Substitutions in a minibinder against a Succinivibrionaceae 8-oxo-dGTP diphosphatase

The starting design is an 86-residue minibinder that lays its third and fourth helices against an 8-oxo-dGTP diphosphatase from Succinivibrionaceae. All structures and binding effects here are computed predictions, not measurements.

Target sequence: MTNSLKTMDENVSSEGAGNTEHREPLKELEVTTGILYQNGRFFCGRRKPGMSMAGKWEFPGGKIEKGETAEQCVVRELNEELHVRAEILKKLGVIVHDYSDFRIILHVFVCRITDGKTPWSSEHSDADWRTPAELEKLAWDECDIRIFPPLKEWLRHHQAD

Starting binder: QSPTAQLESFLKENLTPDELVDKLTALLDAVEPEKSQALFADILNTAKRAQTTAEDEGESTPEISAKFDALAKRTEKLLREVEAAQ

Modelled complex:
């Protein structure tokens, strides 16, 4: 999975359009993260060298496209990047994070594989299923670190079933 | 011994990165492609993890890295072929 913050930054068009106000709100980038869950573990990978967030750990996701809901987006991205069909177990929430030039609106979903396939990625190194403790030892971007508190809370309640 | 059991065995054998990539390559050579999505994905994921670990621990050479790259490229091609057949 491409690190959506870095990729989107490269693709974001900054426009001072129309009686443009220098004080316009930050450009907003609406993205999803899909966290595959299986047996107490979550699937993540390390961005490959040569990408703009090389060496950073991430969950799959990407930009929400025109005419697409966040839910449609995350299922599509899991299929494209990890080669699995998935369904949403839970929307953990929306994380709003400001960088200097733009705002990320991140829709976070926990998902489960429905087609029995093993996920794999051409865009990541070191892709694997990891426990929450293992995830916390990895080098995550500032925005993605904020996923862990609600993810751990969800897991605590989900393991109770 | 089944291919899945062989893969699990390799992970327990304390292999060097060079030994592991050679054994994974031999395993891929021996497996019939038509019914092996899970095995191919497991091989690919194992190889990428091993390559990353070797790089992080200073145990990779250009030769070893080239072997892992070739294995990953070949395995990804097989995975795409399995997808296209479905």
């Amino acid at each position: 999975m491409t690190n959506s913050l870095k990729t989107m930054d490269e693709n974001v068009s900054s426009e001072g359009a129309g009686n443009t106000e220098h004080r316009e709100p930050l450009k907003e980038l609406e993205v999803t993260t899909g966290i595959l869950y299986q047996n107490g573990r979550f699937f993540c990978g390390r961005r490959k060298p040569g990408m703009s967030m090389a060496g950073k750990w991430e969950f799959p996701g990407g930009k929400i496209e025109k005419g697409e809901t966040a839910e449609q987006c995350v299922v599509r991205e899991l299929n494209e990047e990890l080669h699995v069909r998935a369904e949403i177990l839970k929307k953990l929430g929306v994380i709003v994070h400001d960088y200097s030039d733009f705002r990320i609106i991140l829709h976070v979903f926990v998902c489960r594989i429905t087609d029995g396939k093993t996920p794999w990625s051409s865009e990541h190194s070191d892709a694997d299923w990891r426990t929450p403790a293992e995830l916390e030892k990895l080098a995550w971007d500032e925005c993605d670190i904020r996923i862990f508190p609600p993810l751990k809370e969800w897991l605590r309640h989900h393991q109770a079933d | 011994q089944s291919p899945t059991a062989q893969l699990e065995s390799f992970l327990k054998e304390n292999l060097t990165p060079d030994e592991l990539v050679d054994k994974l390559t031999a395993l891929l050579d021996a497996v019939e492609p038509e019914k092996s999505q899970a095995l191919f994905a497991d091989i690919l994921n194992t190889a990428k993890r091993a390559q990353t670990t070797a790089e992080d621990e200073g145990e990779s050479t250009p030769e070893i890295s080239a072997k892992f790259d070739a294995l990953a490229k070949r395995t990804e091609k097989l995975l795409r072929e399995v997808e296209a057949a479905q």

The binder's Ala41, Leu44, Glu76, Leu79 and Arg80 gather around target Trp120, which sits in a loop. From helix 3, binder Gln37, Asn45 and Lys48 hydrogen-bond to that loop's backbone. Farther along, binder Arg49 and Asp56 form salt bridges with target Asp128 and Arg46, respectively.

Relative to the starting design, p.Asn45His greatly weakens the predicted association. Binder Asn45 hydrogen-bonds to the backbone of target Pro119, whereas the histidine variant cannot be placed reliably. The bulkier ring may be unable to reproduce the amide's geometry.

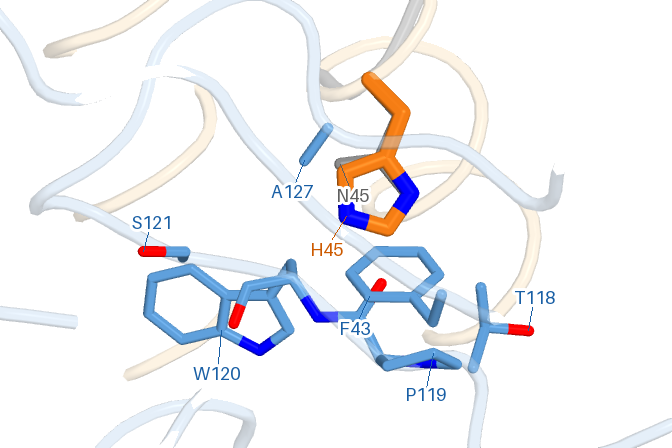
Binder p.Asn45His overlaid on the earlier pose near target Pro119 and Trp120, with the old side chain gray, the new one orange and target residues blue. Dashes in these pictures mark polar contacts in a single prediction; the text follows the consensus of the predictions, so the two can differ.

What p.Asp56Glu and p.Leu79Val do together is sharply reduce predicted binding. Binder Asp56 pairs with target Arg46, and Leu79 on helix 4 rests against target Trp120. The variant has no dependable pose. Both substitutions keep the chemical class but alter reach, and either could be responsible.

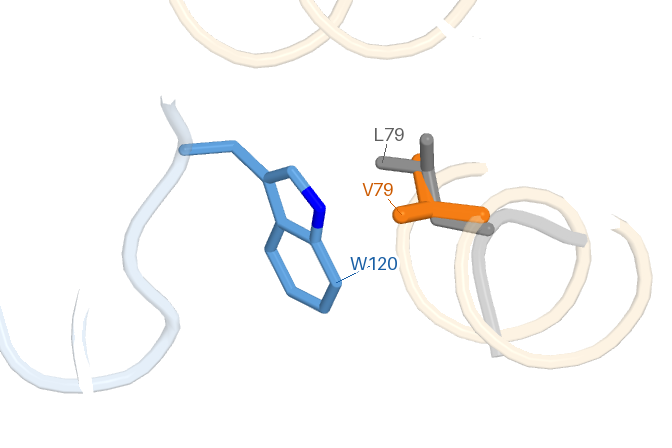
Binder p.Leu79Val overlaid on the earlier pose beside target Trp120.

When p.Ala41Val and p.Asp56Leu are modeled, the complex is destabilized. Valine keeps alanine's contacts with target Thr118 and Trp120, but leucine gives up the salt bridge to target Arg46. Binder Asn45 also loses its backbone bond, and Gln37 and Arg49 lose packing against target Lys117 and Asp128, respectively. The missing charge, added bulk at binder position 41, or both may disturb helix 3.

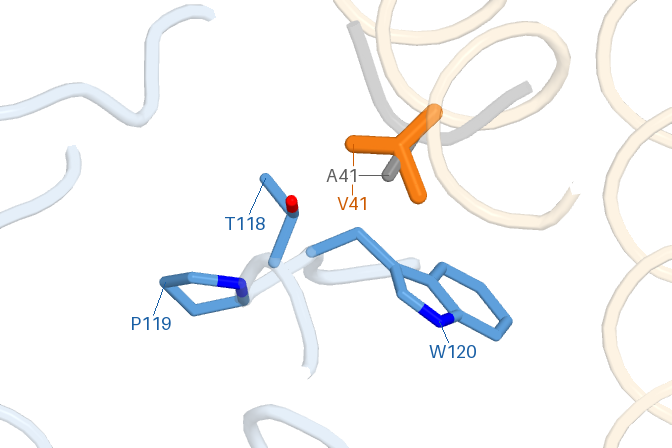
Binder p.Ala41Val with target Thr118, Pro119 and Trp120.

The p.Asn45Asp variant is predicted to bind far more loosely than the best design so far, and no convincing pose emerges. Aspartate has nearly asparagine's shape, but its side chain cannot donate a hydrogen bond to the carbonyl of target Pro119. This suggests that size alone is not enough.

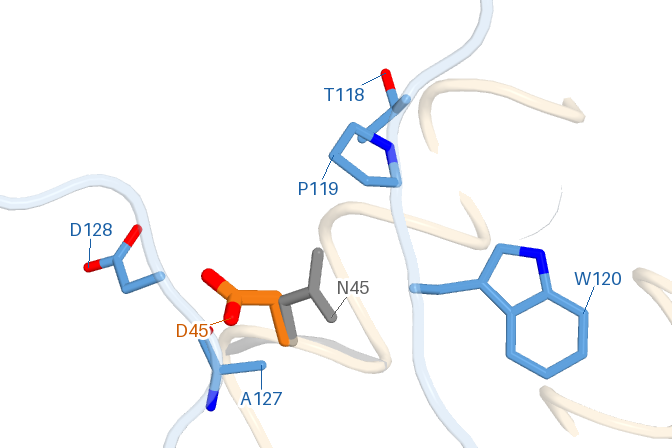
Binder p.Asn45Asp overlaid on the earlier pose near target Pro119 and Asp128.

With p.Ala41Leu and p.Lys48Asn, computed affinity falls steeply and the binder's placement becomes uncertain. Binder Lys48 bonds to the backbone of target Ser121 and His124, despite lying near the target's own Lys48. Asparagine removes that like-charge pairing but may be too short for those bonds, while leucine may crowd target Thr118 and Trp120. The effects cannot be separated.

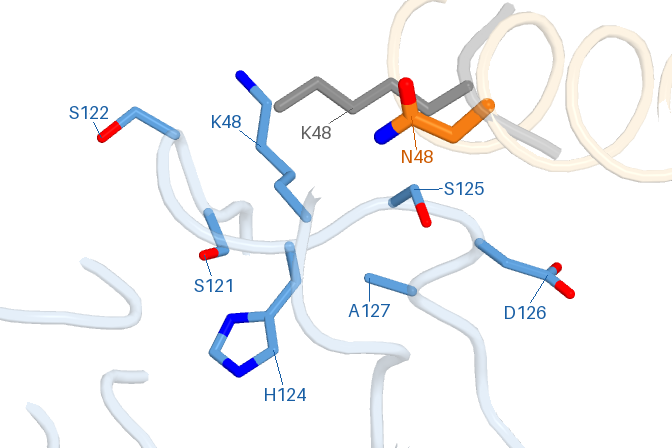
Binder p.Lys48Asn overlaid on the earlier pose near target Lys48, Ser121 and His124.

The binder bearing p.Ser2Thr and p.Thr52Ser is predicted to far outperform the starting design. Binder position 2, in a loop, has no lasting target contact before or after. On helix 3, Thr52 simply rests against target Arg46 and Asp126, whereas serine hydrogen-bonds to Arg46 and still touches Asp126. Binder Arg49 gains a backbone bond to target Trp129 and meets target Arg130 despite their like charges, and the two Lys48 side chains are no longer close. Losing a methyl group may let the helix settle better, although neither substitution is tested alone. Both are carried forward.

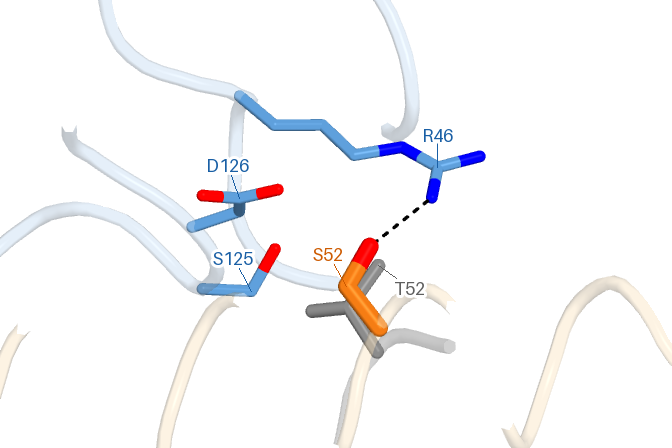
Binder p.Thr52Ser with target Arg46, Ser125 and Asp126.

Relative to this new best design, p.Thr4Val strengthens the predicted association and is also kept. Neither residue at this helix 1 position holds a contact with the target, and binder Arg49 stops leaning on target Arg130. The contacts do not explain the gain.

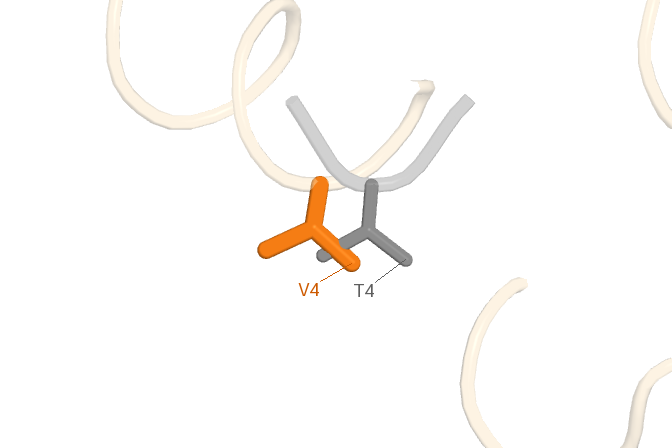
Binder p.Thr4Val, with no target residue near enough to draw.

What p.Asp42Leu does is leave predicted binding about as it was, so it is not kept. Binder Asp42 on helix 3 only grazes target Thr118, and leucine makes no persistent contact. Elsewhere, binder Glu83 gains contact with target Trp120 while binder Arg80 loses a hydrogen bond to target Ser122. The charge at position 42 appears dispensable.

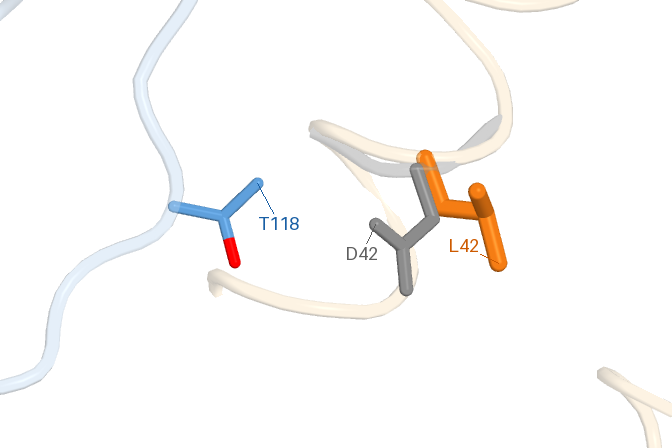
Binder p.Asp42Leu beside target Thr118.

When p.Leu79Val is modeled alone, the complex is strongly destabilized and has no reliable arrangement. Valine is shorter than leucine and less suited to a helix, so it probably supports target Trp120 poorly. This could account for the earlier result with p.Asp56Glu, though it does not show that glutamate is harmless.

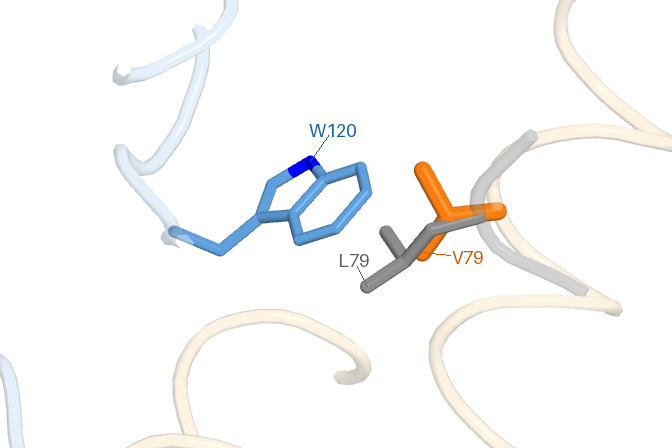
Binder p.Leu79Val superimposed on the earlier pose next to target Trp120.

The p.Asn45Gln variant is expected to bind much more loosely than the best design so far, and its pose is unresolved. Glutamine retains the amide that bonds to target Pro119 but carries it one carbon farther out. Taken with histidine and aspartate, this suggests a need for a compact donor of just the right reach.

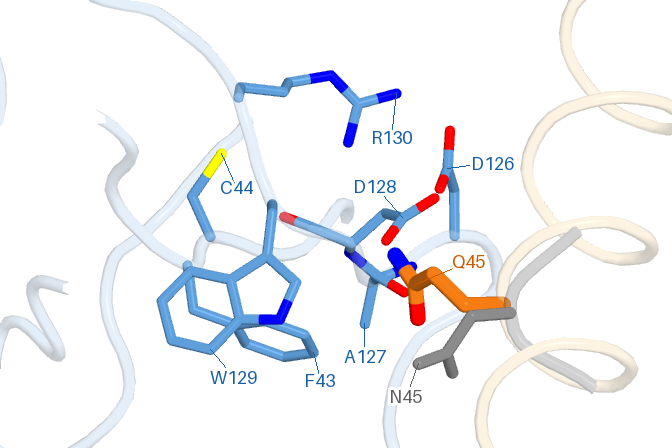
Binder p.Asn45Gln overlaid on the earlier pose near target Phe43, Ala127 and Asp128.

With p.Asp56Gly, predicted affinity drops sharply. The salt bridge to target Arg46 disappears, and other helix 3 contacts rearrange. Binder Lys48 switches a backbone bond from target His124 to Ser122, and binder Asn45 now touches target Trp120. Binder Arg49 switches from the backbone of target Trp129 to Ala127 and loses a salt bridge to target Glu134. As with leucine here, the lost charge is a plausible cause, and glycine may also loosen the helix.

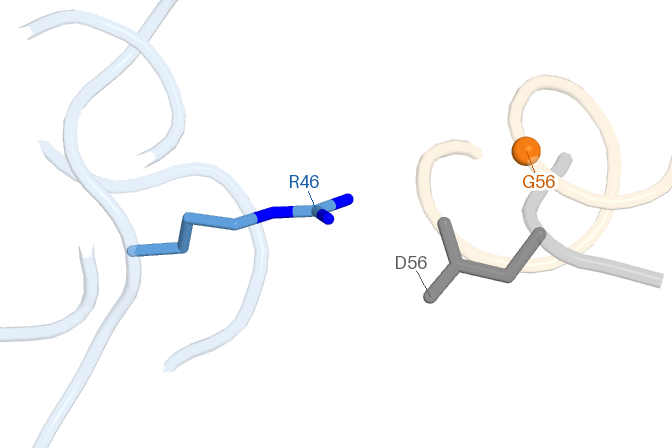
Binder p.Asp56Gly with target Arg46.

The binder bearing p.Ala38Gly and p.Glu76Asp falls far short of the best design so far in predicted binding, with no trustworthy placement. Binder Ala38 only brushes target Thr118, whereas Glu76 lies against target Trp120 and Ser122. Glycine could weaken helix 3 and aspartate could shorten helix 4's reach, but neither effect is isolated.

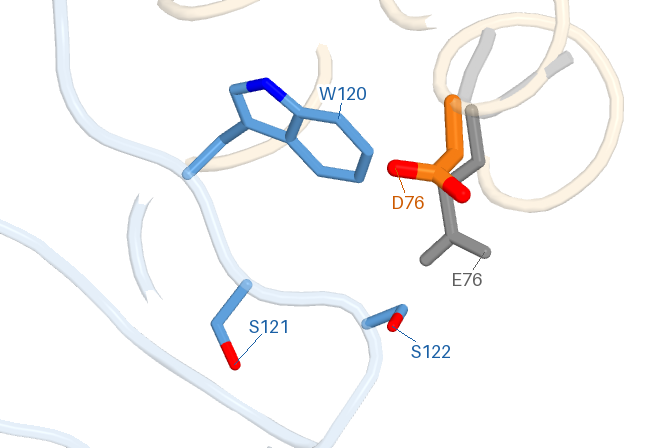
Binder p.Glu76Asp overlaid on the earlier pose near target Trp120, Ser121 and Ser122.

Relative to the best design so far, p.Asp42Tyr greatly weakens the computed association and leaves the pose in doubt. Losing aspartate's marginal contact with target Thr118 does not explain this. Since leucine is tolerated, the large aromatic ring may be the difficulty.

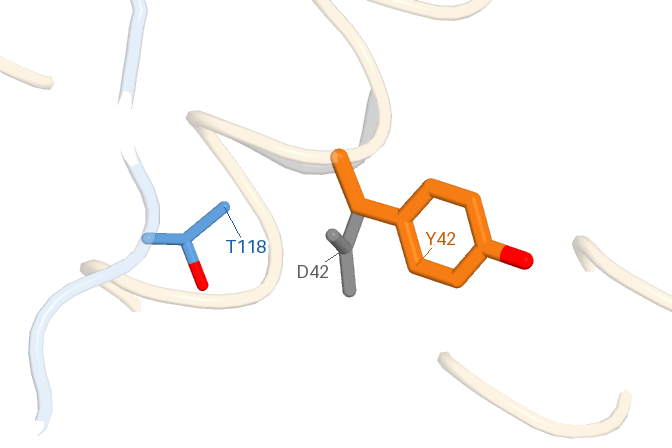
Binder p.Asp42Tyr overlaid on the earlier pose beside target Thr118.

What p.Gln37Ser does is severely reduce predicted binding. Binder Gln37 lies along target Lys117 and Thr118 and bonds to the latter's backbone, while the variant finds no settled pose. Serine is also polar but is probably too short to do either job.

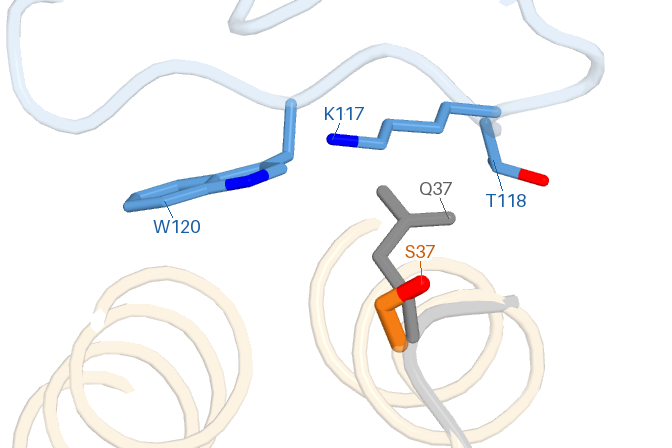
Binder p.Gln37Ser overlaid on the earlier pose near target Lys117, Thr118 and Trp120.

When p.Leu44Pro is modeled, the complex is heavily destabilized, with no clear binding arrangement. Binder Leu44 offers a hydrophobic surface to target Trp120. Proline likely removes that support and, lacking a backbone amide hydrogen, distorts helix 3.

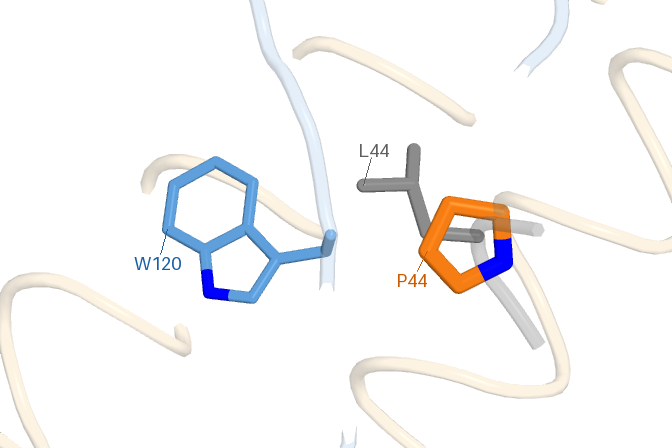
Binder p.Leu44Pro overlaid on the earlier pose beside target Trp120.

The variant with p.Gln37Leu and p.Ser52His is predicted to bind far more loosely than the best design so far and cannot be positioned with confidence. Leucine's side chain cannot hydrogen-bond to target Thr118, and histidine may crowd the spot where serine meets target Arg46 and Asp126. Either or both could matter.

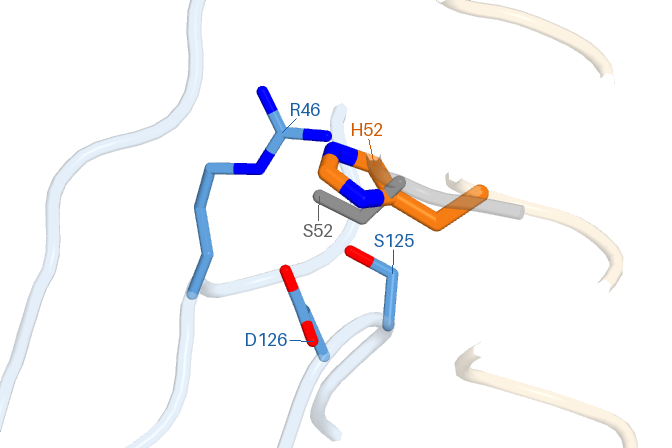
Binder p.Ser52His overlaid on the earlier pose near target Arg46, Ser125 and Asp126.

The best design overall carries p.Ser2Thr, p.Thr4Val and p.Thr52Ser. Its interface is confidently modeled, and its predicted binding is far better than the starting design's.

Final binder: QTPVAQLESFLKENLTPDELVDKLTALLDAVEPEKSQALFADILNTAKRAQSTAEDEGESTPEISAKFDALAKRTEKLLREVEAAQ

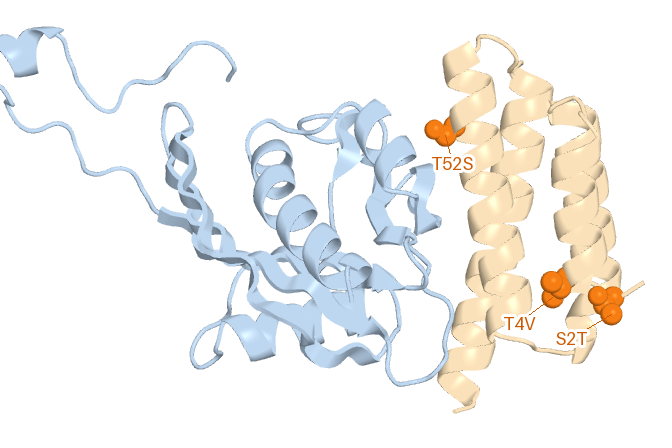
The final complex, with the target pale blue, the binder pale orange and the side chains changed by p.Ser2Thr, p.Thr4Val and p.Thr52Ser as orange spheres.

Against this target, the predictions favor a binder that cradles target Trp120 with leucines at 44 and 79, a small residue at 41, and the long side chains of Glu76 and Arg80. They favor donors that reach the target loop's backbone, namely binder Gln37, Asn45 and probably Lys48. Near target Arg46, they favor aspartate at binder position 56 and apparently a small hydroxyl side chain at 52, while binder Arg49 pairs with target Asp128 and Glu134. They argue against shortening the side chains that touch the loop, replacing Asn45 even with close relatives, placing a bulky ring at 42, and putting proline or glycine at helix 3's contact positions.